Mutating a minibinder against ribonuclease P protein

The target is the ribonuclease P protein component from Camelimonas.

Target sequence: MTSVPAAARRLTRRSEFLAAAAGRRFHTPRMTVQGIMRTSAADSGAGMRVGFTVTKRVGNAPERNRIRRRLRAAVDLASTSWPAASLDLVLIARREAISAPFDQLVDDLRNAAPALASGKGAAAPKSSRNGGRRRGKGSARPNGAARGAGTDVHEKTDKSP

Starting binder: QHISESERREIVREFMEWIREELPNIPLDKDRYSEYFLGKRGRIYRITYKLTKSGRVYVLRVQ

Predicted structure:
Amino acid sequence: MTSVPAAARRLTRRSEFLAAAAGRRFHTPRMTVQGIMRTSAADSGAGMRVGFTVTKRVGNAPERNRIRRRLRAAVDLASTSWPAASLDLVLIARREAISAPFDQLVDDLRNAAPALASGKGAAAPKSSRNGGRRRGKGSARPNGAARGAGTDVHEKTDKSP
Amino acid sequence: QHISESERREIVREFMEWIREELPNIPLDKDRYSEYFLGKRGRIYRITYKLTKSGRVYVLRVQ
């Protein structure tokens, strides 16, 4: 047995990031996780791979560096519980990742990877260890209303197929 | 498996607050979007919605 459990590998190519962006998404207040399965690809490299996107919108350079360090550490810890799946993930940081409790970052990733690998909906088991939502919204911008340009559609049609 | 009407209204409200902040970051390249969304009470939902070029959001399904 020469298999050594390794941390998730890193995505490095632009095409890999583009492929993940076309996949499914998992949203939390701290990040959006994009995910795509490689099962139909010729690349039979097993295991999870992770990329990080921390745009200038999220913060200044020191803040972005802090986010990147925190997310890498959270991935290292969460990946010990990830499914054995050929799944590419791209973590798109939100500003709340600067100050959110570290356990919440880890829990987000523990929740995201199984969901993105399985495609399950709301019937999936709930996260009973939601990592303590001690702070409501992080940096609440009071002016969030005008962005929609049109009208805020308040559930105009609620169709349940 | 089943989401009550009151739970559905609550999560749609949470999603609509979230989407207003995220509209600039969502590409307008699809007719429909289906995404996972972590609700405030820790339950994971799959939300299907339309996003128009004018910025209107229509939630089609919550699972």

Every structure and binding outcome here is computed, and nothing has been measured.

What does L38V/K40Y do to the starting binder? Result: Predicted affinity falls sharply. In the parent sequence, strand residue L38 lies against target F26 and T28 and forms a backbone hydrogen bond with target H27, while loop residue K40 has no lasting contact. The candidate cannot be placed reliably, so the cause is unclear.

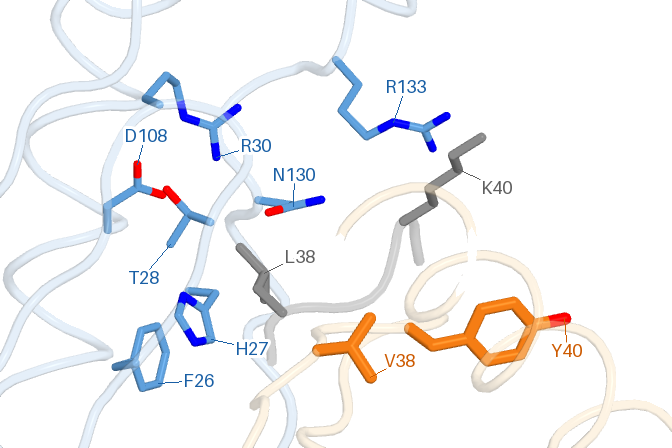
L38V/K40Y near target F26, H27 and T28, with old side chains gray, new ones orange and target residues blue. The close-ups each come from a single predicted structure, whose polar contacts are dashed; the discussion ignores those that don't recur across predictions.

How does E22L/Y45F compare with the starting binder? Result: Predicted affinity is about unchanged. In the first helix, L22 gives up a salt bridge to target R94 and only grazes target H27. Strand position 45 stays off the interface. As the binder shifts, its W18 meets target R94 and its K30 hydrogen-bonds to the target's A22 backbone, which may compensate.

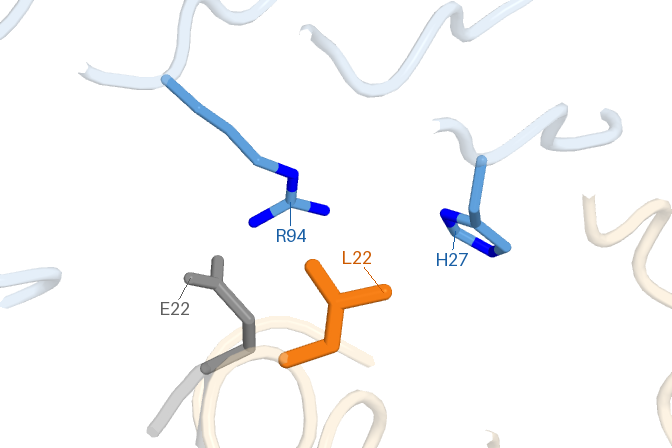
E22L beside target H27 and R94.

What follows from R56Y/R61F, in the binder's third strand? Result: The predicted effect is neutral. Y56 removes a positive charge that sat near target K156, but neither new aromatic ring finds a stable partner. The starting binder remains the parent sequence.

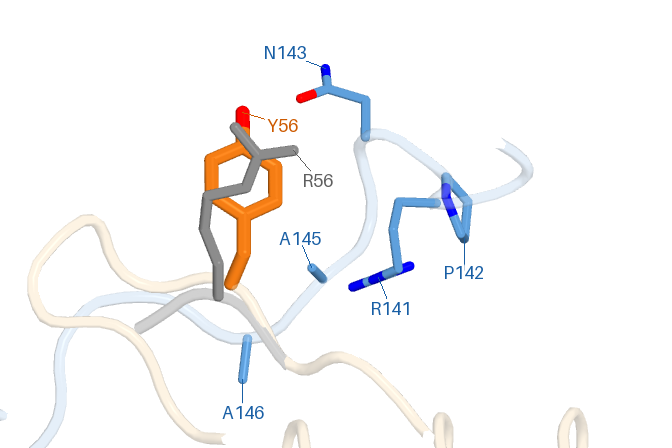
R56Y with target R141, P142 and N143.

What happens with Y33F/Y36R, in the first strand? Result: The candidate is less likely to bind, by the model. Binder Y33 only brushes target R25. Binder Y36, however, pairs its backbone with target R25 and H27, nestles against F26, A115, L116 and K120, and hydrogen-bonds to the K120 backbone. Arginine plausibly suits this largely hydrophobic spot poorly, though the candidate's placement is too uncertain to tell.

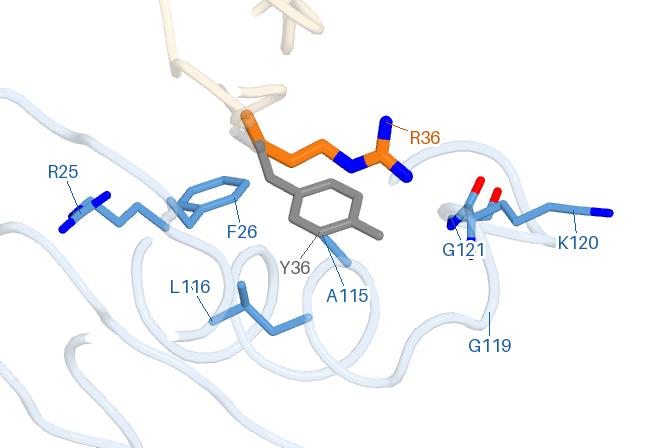
Y36R among target F26, A115, L116 and K120.

How does V12T/E35D fare? Result: Predicted affinity rises sharply. Helix position 12 loses its contact with target E155. Strand residue D35 keeps everything glutamate had: contact with target R25 and H27, a salt bridge to the first and a hydrogen bond to the second. The binder sits differently, perhaps because a shorter acid must approach more closely, but neither mutation can be credited alone. This candidate becomes the parent sequence.

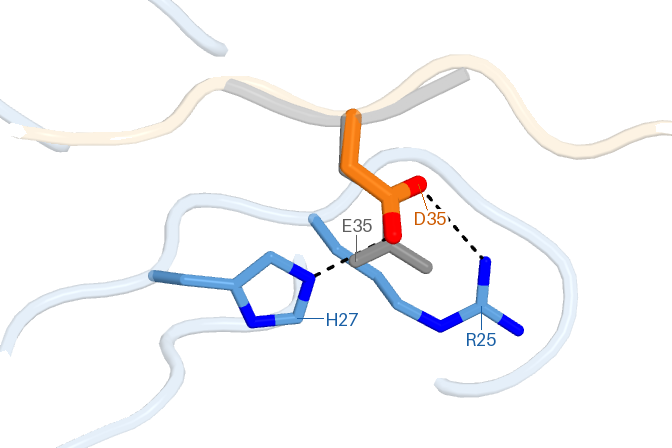
E35D beside target R25 and H27.

What does E17R/K50L do to this parent sequence? Result: Predicted affinity holds level. Neither helix position 17 nor strand position 50 touches the target consistently, before or after, which probably explains why changing their charges matters little.

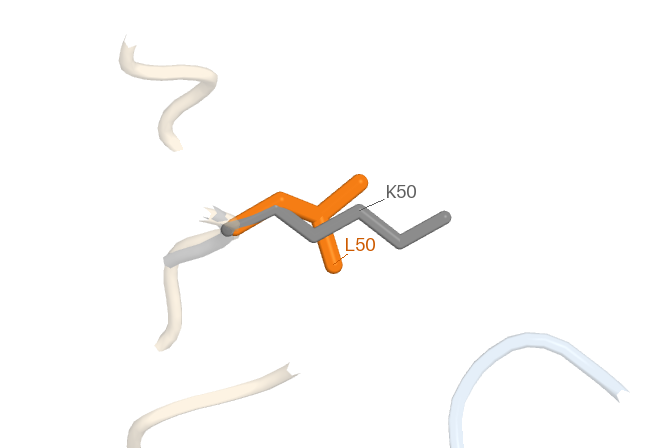
K50L, with no target residue close enough to be drawn.

What is the effect of W18M/K30R? Result: The candidate is much more likely to bind, by the model. In the helix, W18 rested against target H27, whereas flexible M18 reaches both H27 and R94. In the loop, K30 sat near the like-charged target R25, whereas R30 hydrogen-bonds to the target's A22 backbone. Binder E22, N25 and I26 gain contacts with target T32, I92 and R25 respectively, while binder Y36 loses its packing against R25. The broader interface may explain the gain, and both mutations join the parent sequence.

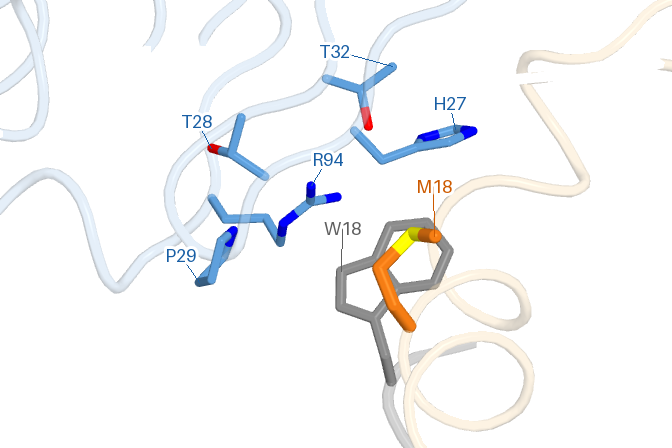
W18M with target H27, T32 and R94.

How does D35P/L38V change matters? Result: The predicted effect is negative. P35 still touches target R25 and H27 but forms neither the salt bridge nor the hydrogen bond, and proline generally fits strands badly. V38 keeps its backbone bond to target H27 while trading contact with P29 for F26. The missing polar bonds are a plausible cause.

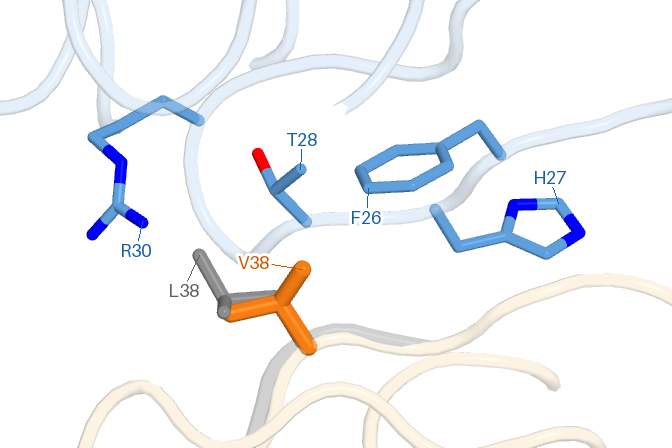
L38V beside target F26, H27 and T28.

What comes of Y36F/I44N? Result: Predicted affinity drops steeply. Binder Y36 hydrogen-bonds to target R24 and the K120 backbone. Without the hydroxyl, and in a different orientation, F36 loses those bonds, the strand pairing and the contacts with target F26, A115 and L116, touching only R25 and H27. In the second strand, N44 still meets target F26, but offers a polar amide to a hydrophobic ring. Either mutation could be responsible.

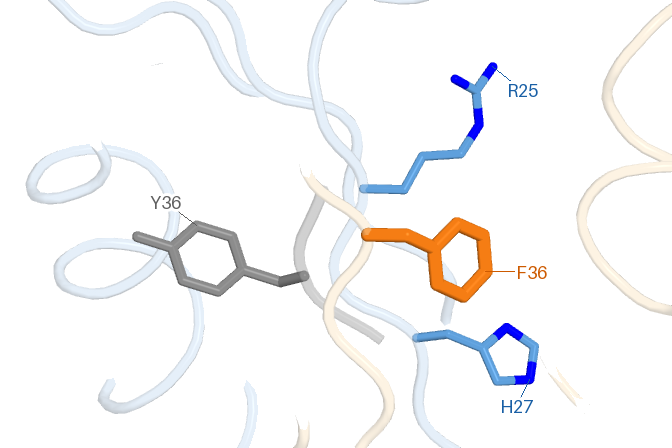
Y36F beside target R25 and H27.

How does M18S/F37Y compare? Result: This candidate is less likely to bind, by the model. Small S18 replaces methionine's packing against target H27 and R94 with a backbone hydrogen bond to R94. Position 37 skims target H27 either way. Binder E21 gains a salt bridge to target R94, but binder L38 leaves target P29. The new polar bonds apparently do not repay the lost packing.

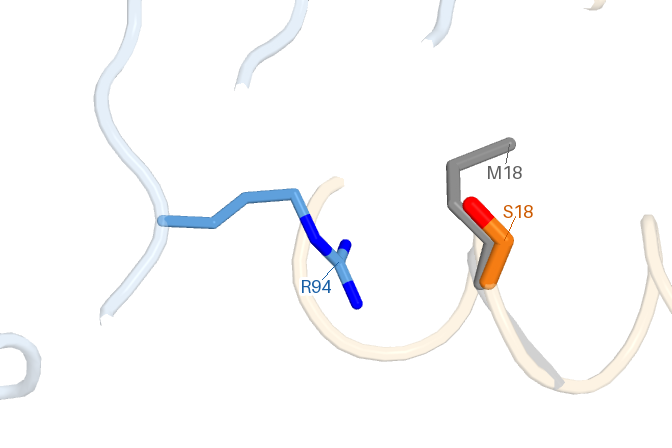
M18S beside target R94.

What do the loop mutations D29P/R32E bring? Result: Predicted affinity falls. Position 29 loses a faint contact with target A22, and position 32 has no stable partner in either form. The contacts do not explain this outcome, though proline might reshape the loop.

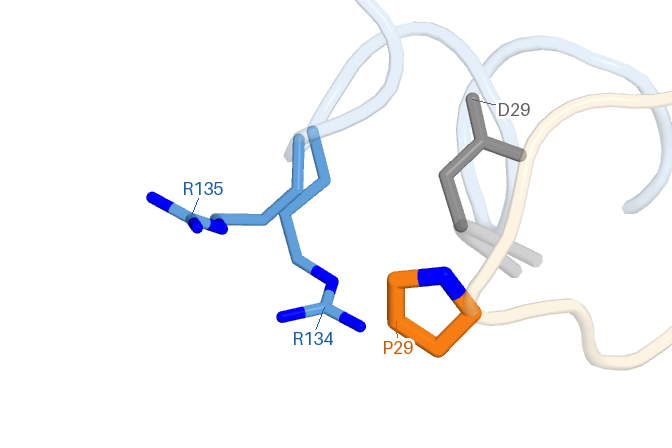
D29P with target R134 and R135.

What happens with E22K/D35A? Result: The predicted effect is strongly negative. Both salt bridges, to target R94 and R25, disappear. K22 leaves target T32 and brings a positive charge to the fringe of R94, while A35 merely touches target R25 and loses its hydrogen bond to H27. Contacts with target A21, P29 and I92 also go, despite new ones at F26 and H27. Removing two acids probably suits this basic surface badly.

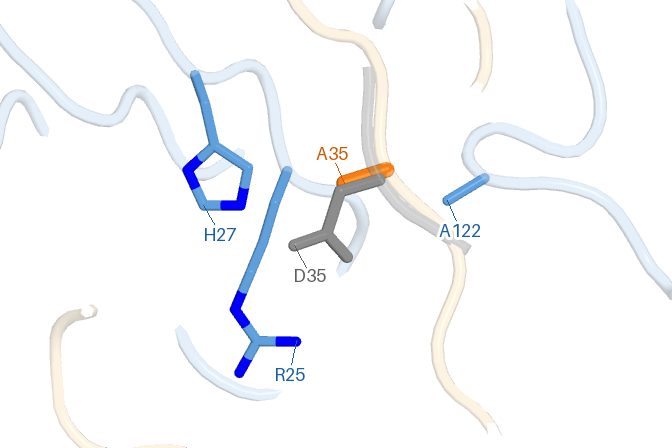
D35A with target R25, H27 and A122.

How does F37L/I44H fare? Result: By the model, it is far less likely to bind. Binder F37 makes only glancing contact with target H27, and binder I44 leans on target F26. The candidate has no dependable placement. Histidine may be too polar beside F26, or F37 may support the binder's fold.

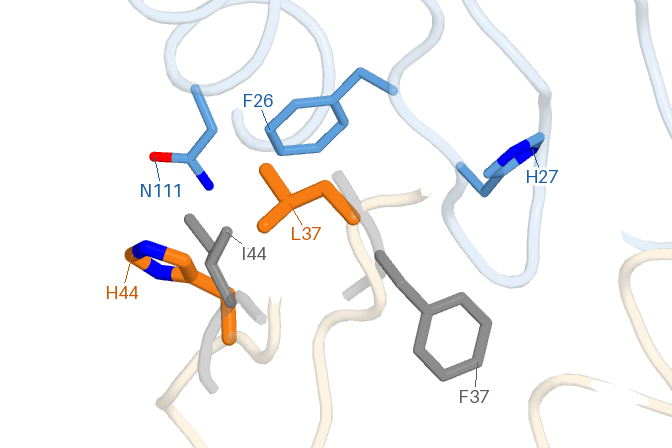
F37L/I44H near target F26, H27 and N111.

What does E22V/K53R do? Result: Predicted affinity stays much the same. V22 keeps the contact with target T32 but loses the salt bridge to R94, and loop position 53 remains off the interface. As with E22L, that bridge appears dispensable. The parent sequence keeps E22.

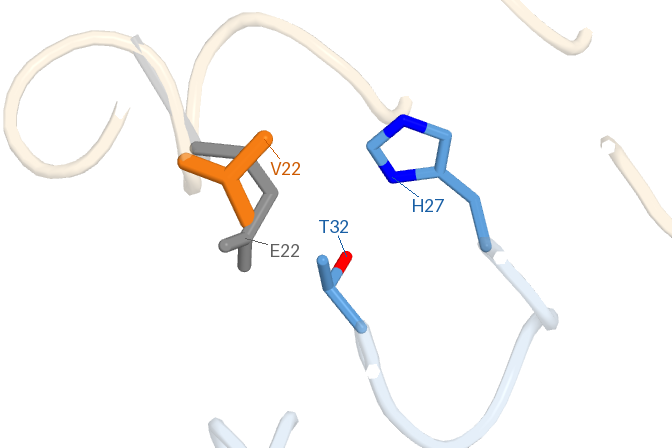
E22V beside target H27 and T32.

And what of E22P/R46H? Result: Predicted affinity declines. P22 leaves target T32 and R94 and only brushes R57, while strand residue H46 grazes target R24. Binder N25, P27 and L38 lose their contacts with target I92, A21 and P29 respectively. Since valine is tolerated at position 22, helix distortion by proline is a likelier explanation than the lost charge.

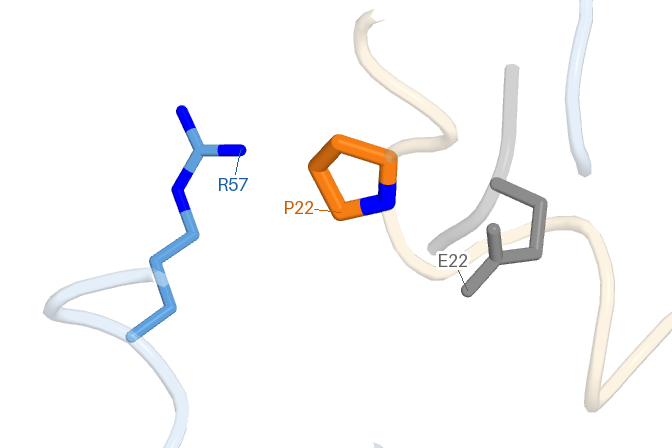
E22P near target R57.

What is the outcome of L38A/I44F? Result: The predicted effect is negative. A38 keeps the backbone bond to target H27 and the contact with T28, but swaps P29 for F26. The larger F44 touches target N111 as well as F26. Alanine may fill the space less well than leucine, or phenylalanine may crowd it.

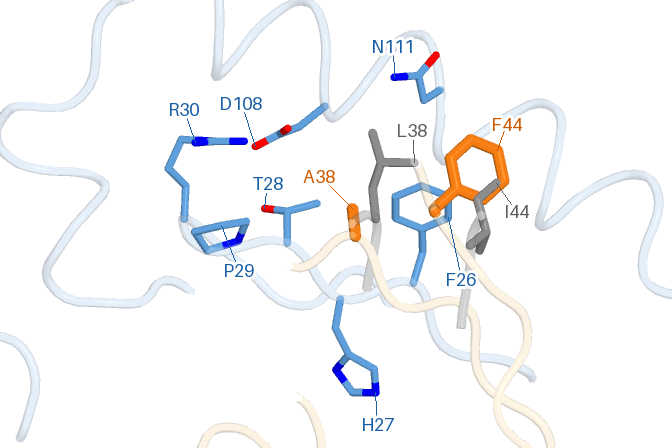
L38A/I44F with target F26, T28, P29 and N111.

How does N25S/P27N compare? Result: The candidate is much less likely to bind, by the model. At the end of the helix, shorter S25 loses target I92. In the following loop, P27 sat against target A21 and A22, whereas N27 only skims them and N143. Binder L38 also leaves target P29. Proline's rigid, nonpolar ring may suit the two alanines better than an amide does.

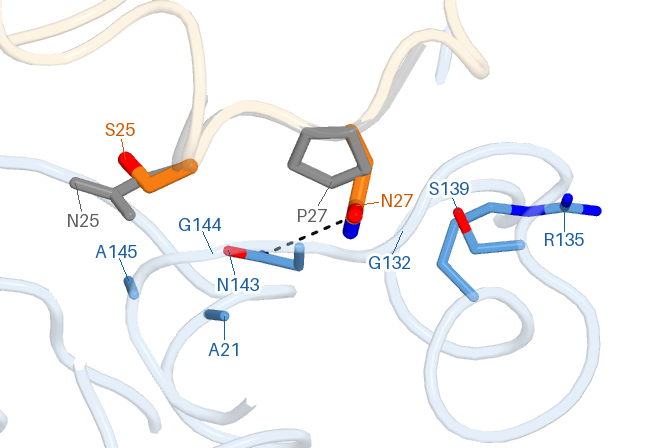
N25S/P27N with target A21, R135 and N143.

What follows from I19V/Y36L? Result: Predicted affinity falls a long way. Helix residue I19 has only slight contact with target H27, and the candidate cannot be positioned with confidence. L36 lacks both the ring that lay against target F26, A115 and L116 and the hydrogen-bonding hydroxyl, making it the likelier cause.

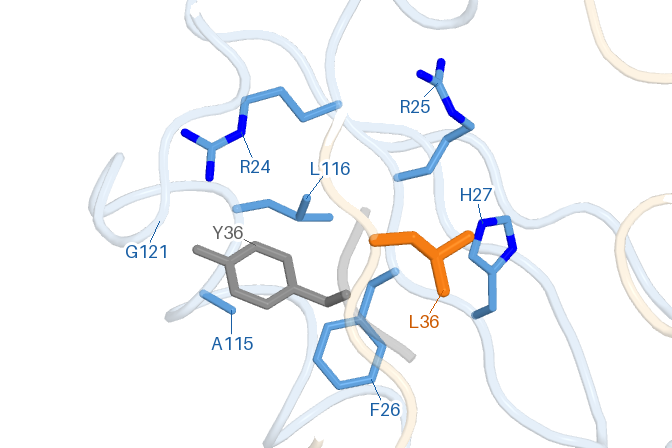
Y36L among target R24, F26, A115 and L116.

The best design overall carries V12T/W18M/K30R/E35D. Its interface is confidently modelled, and its predicted affinity is far above that of the starting binder.

Final binder: QHISESERREITREFMEMIREELPNIPLDRDRYSDYFLGKRGRIYRITYKLTKSGRVYVLRVQ

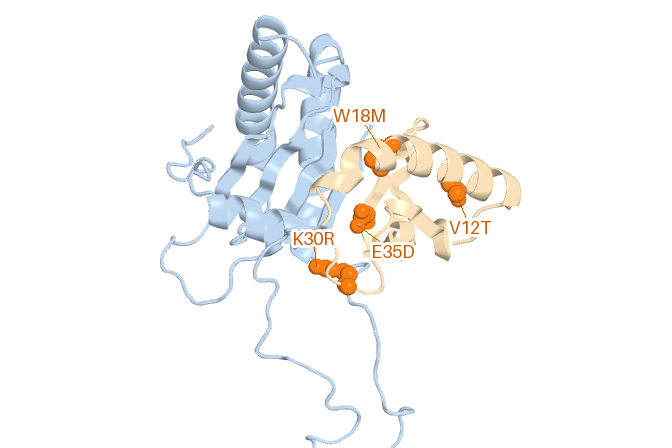
The final complex, with the target pale blue, the binder pale orange and the mutated side chains as orange spheres.

The predictions favor a binder strand paired with target R25 and H27, though every mutation was tested alongside another and individual roles are inferred. On that strand they favor aspartate at 35 for target R25 and H27, tyrosine at 36 for the F26, A115 and L116 patch and its polar rim, and leucine at 38 for T28 and P29. Nearby, isoleucine at 44 suits target F26.

In the binder's helix and loop, they favor methionine at 18 against target H27 and R94, asparagine at 25 against I92, proline at 27 against A21 and A22, and arginine at 30 bonding to the A22 backbone. Position 22 accepts glutamate or a hydrophobic residue such as valine. The models argue against replacing Y36 or I44, removing the acid at 35, shrinking M18 or L38, altering N25 and P27 together, and placing lysine or proline at 22.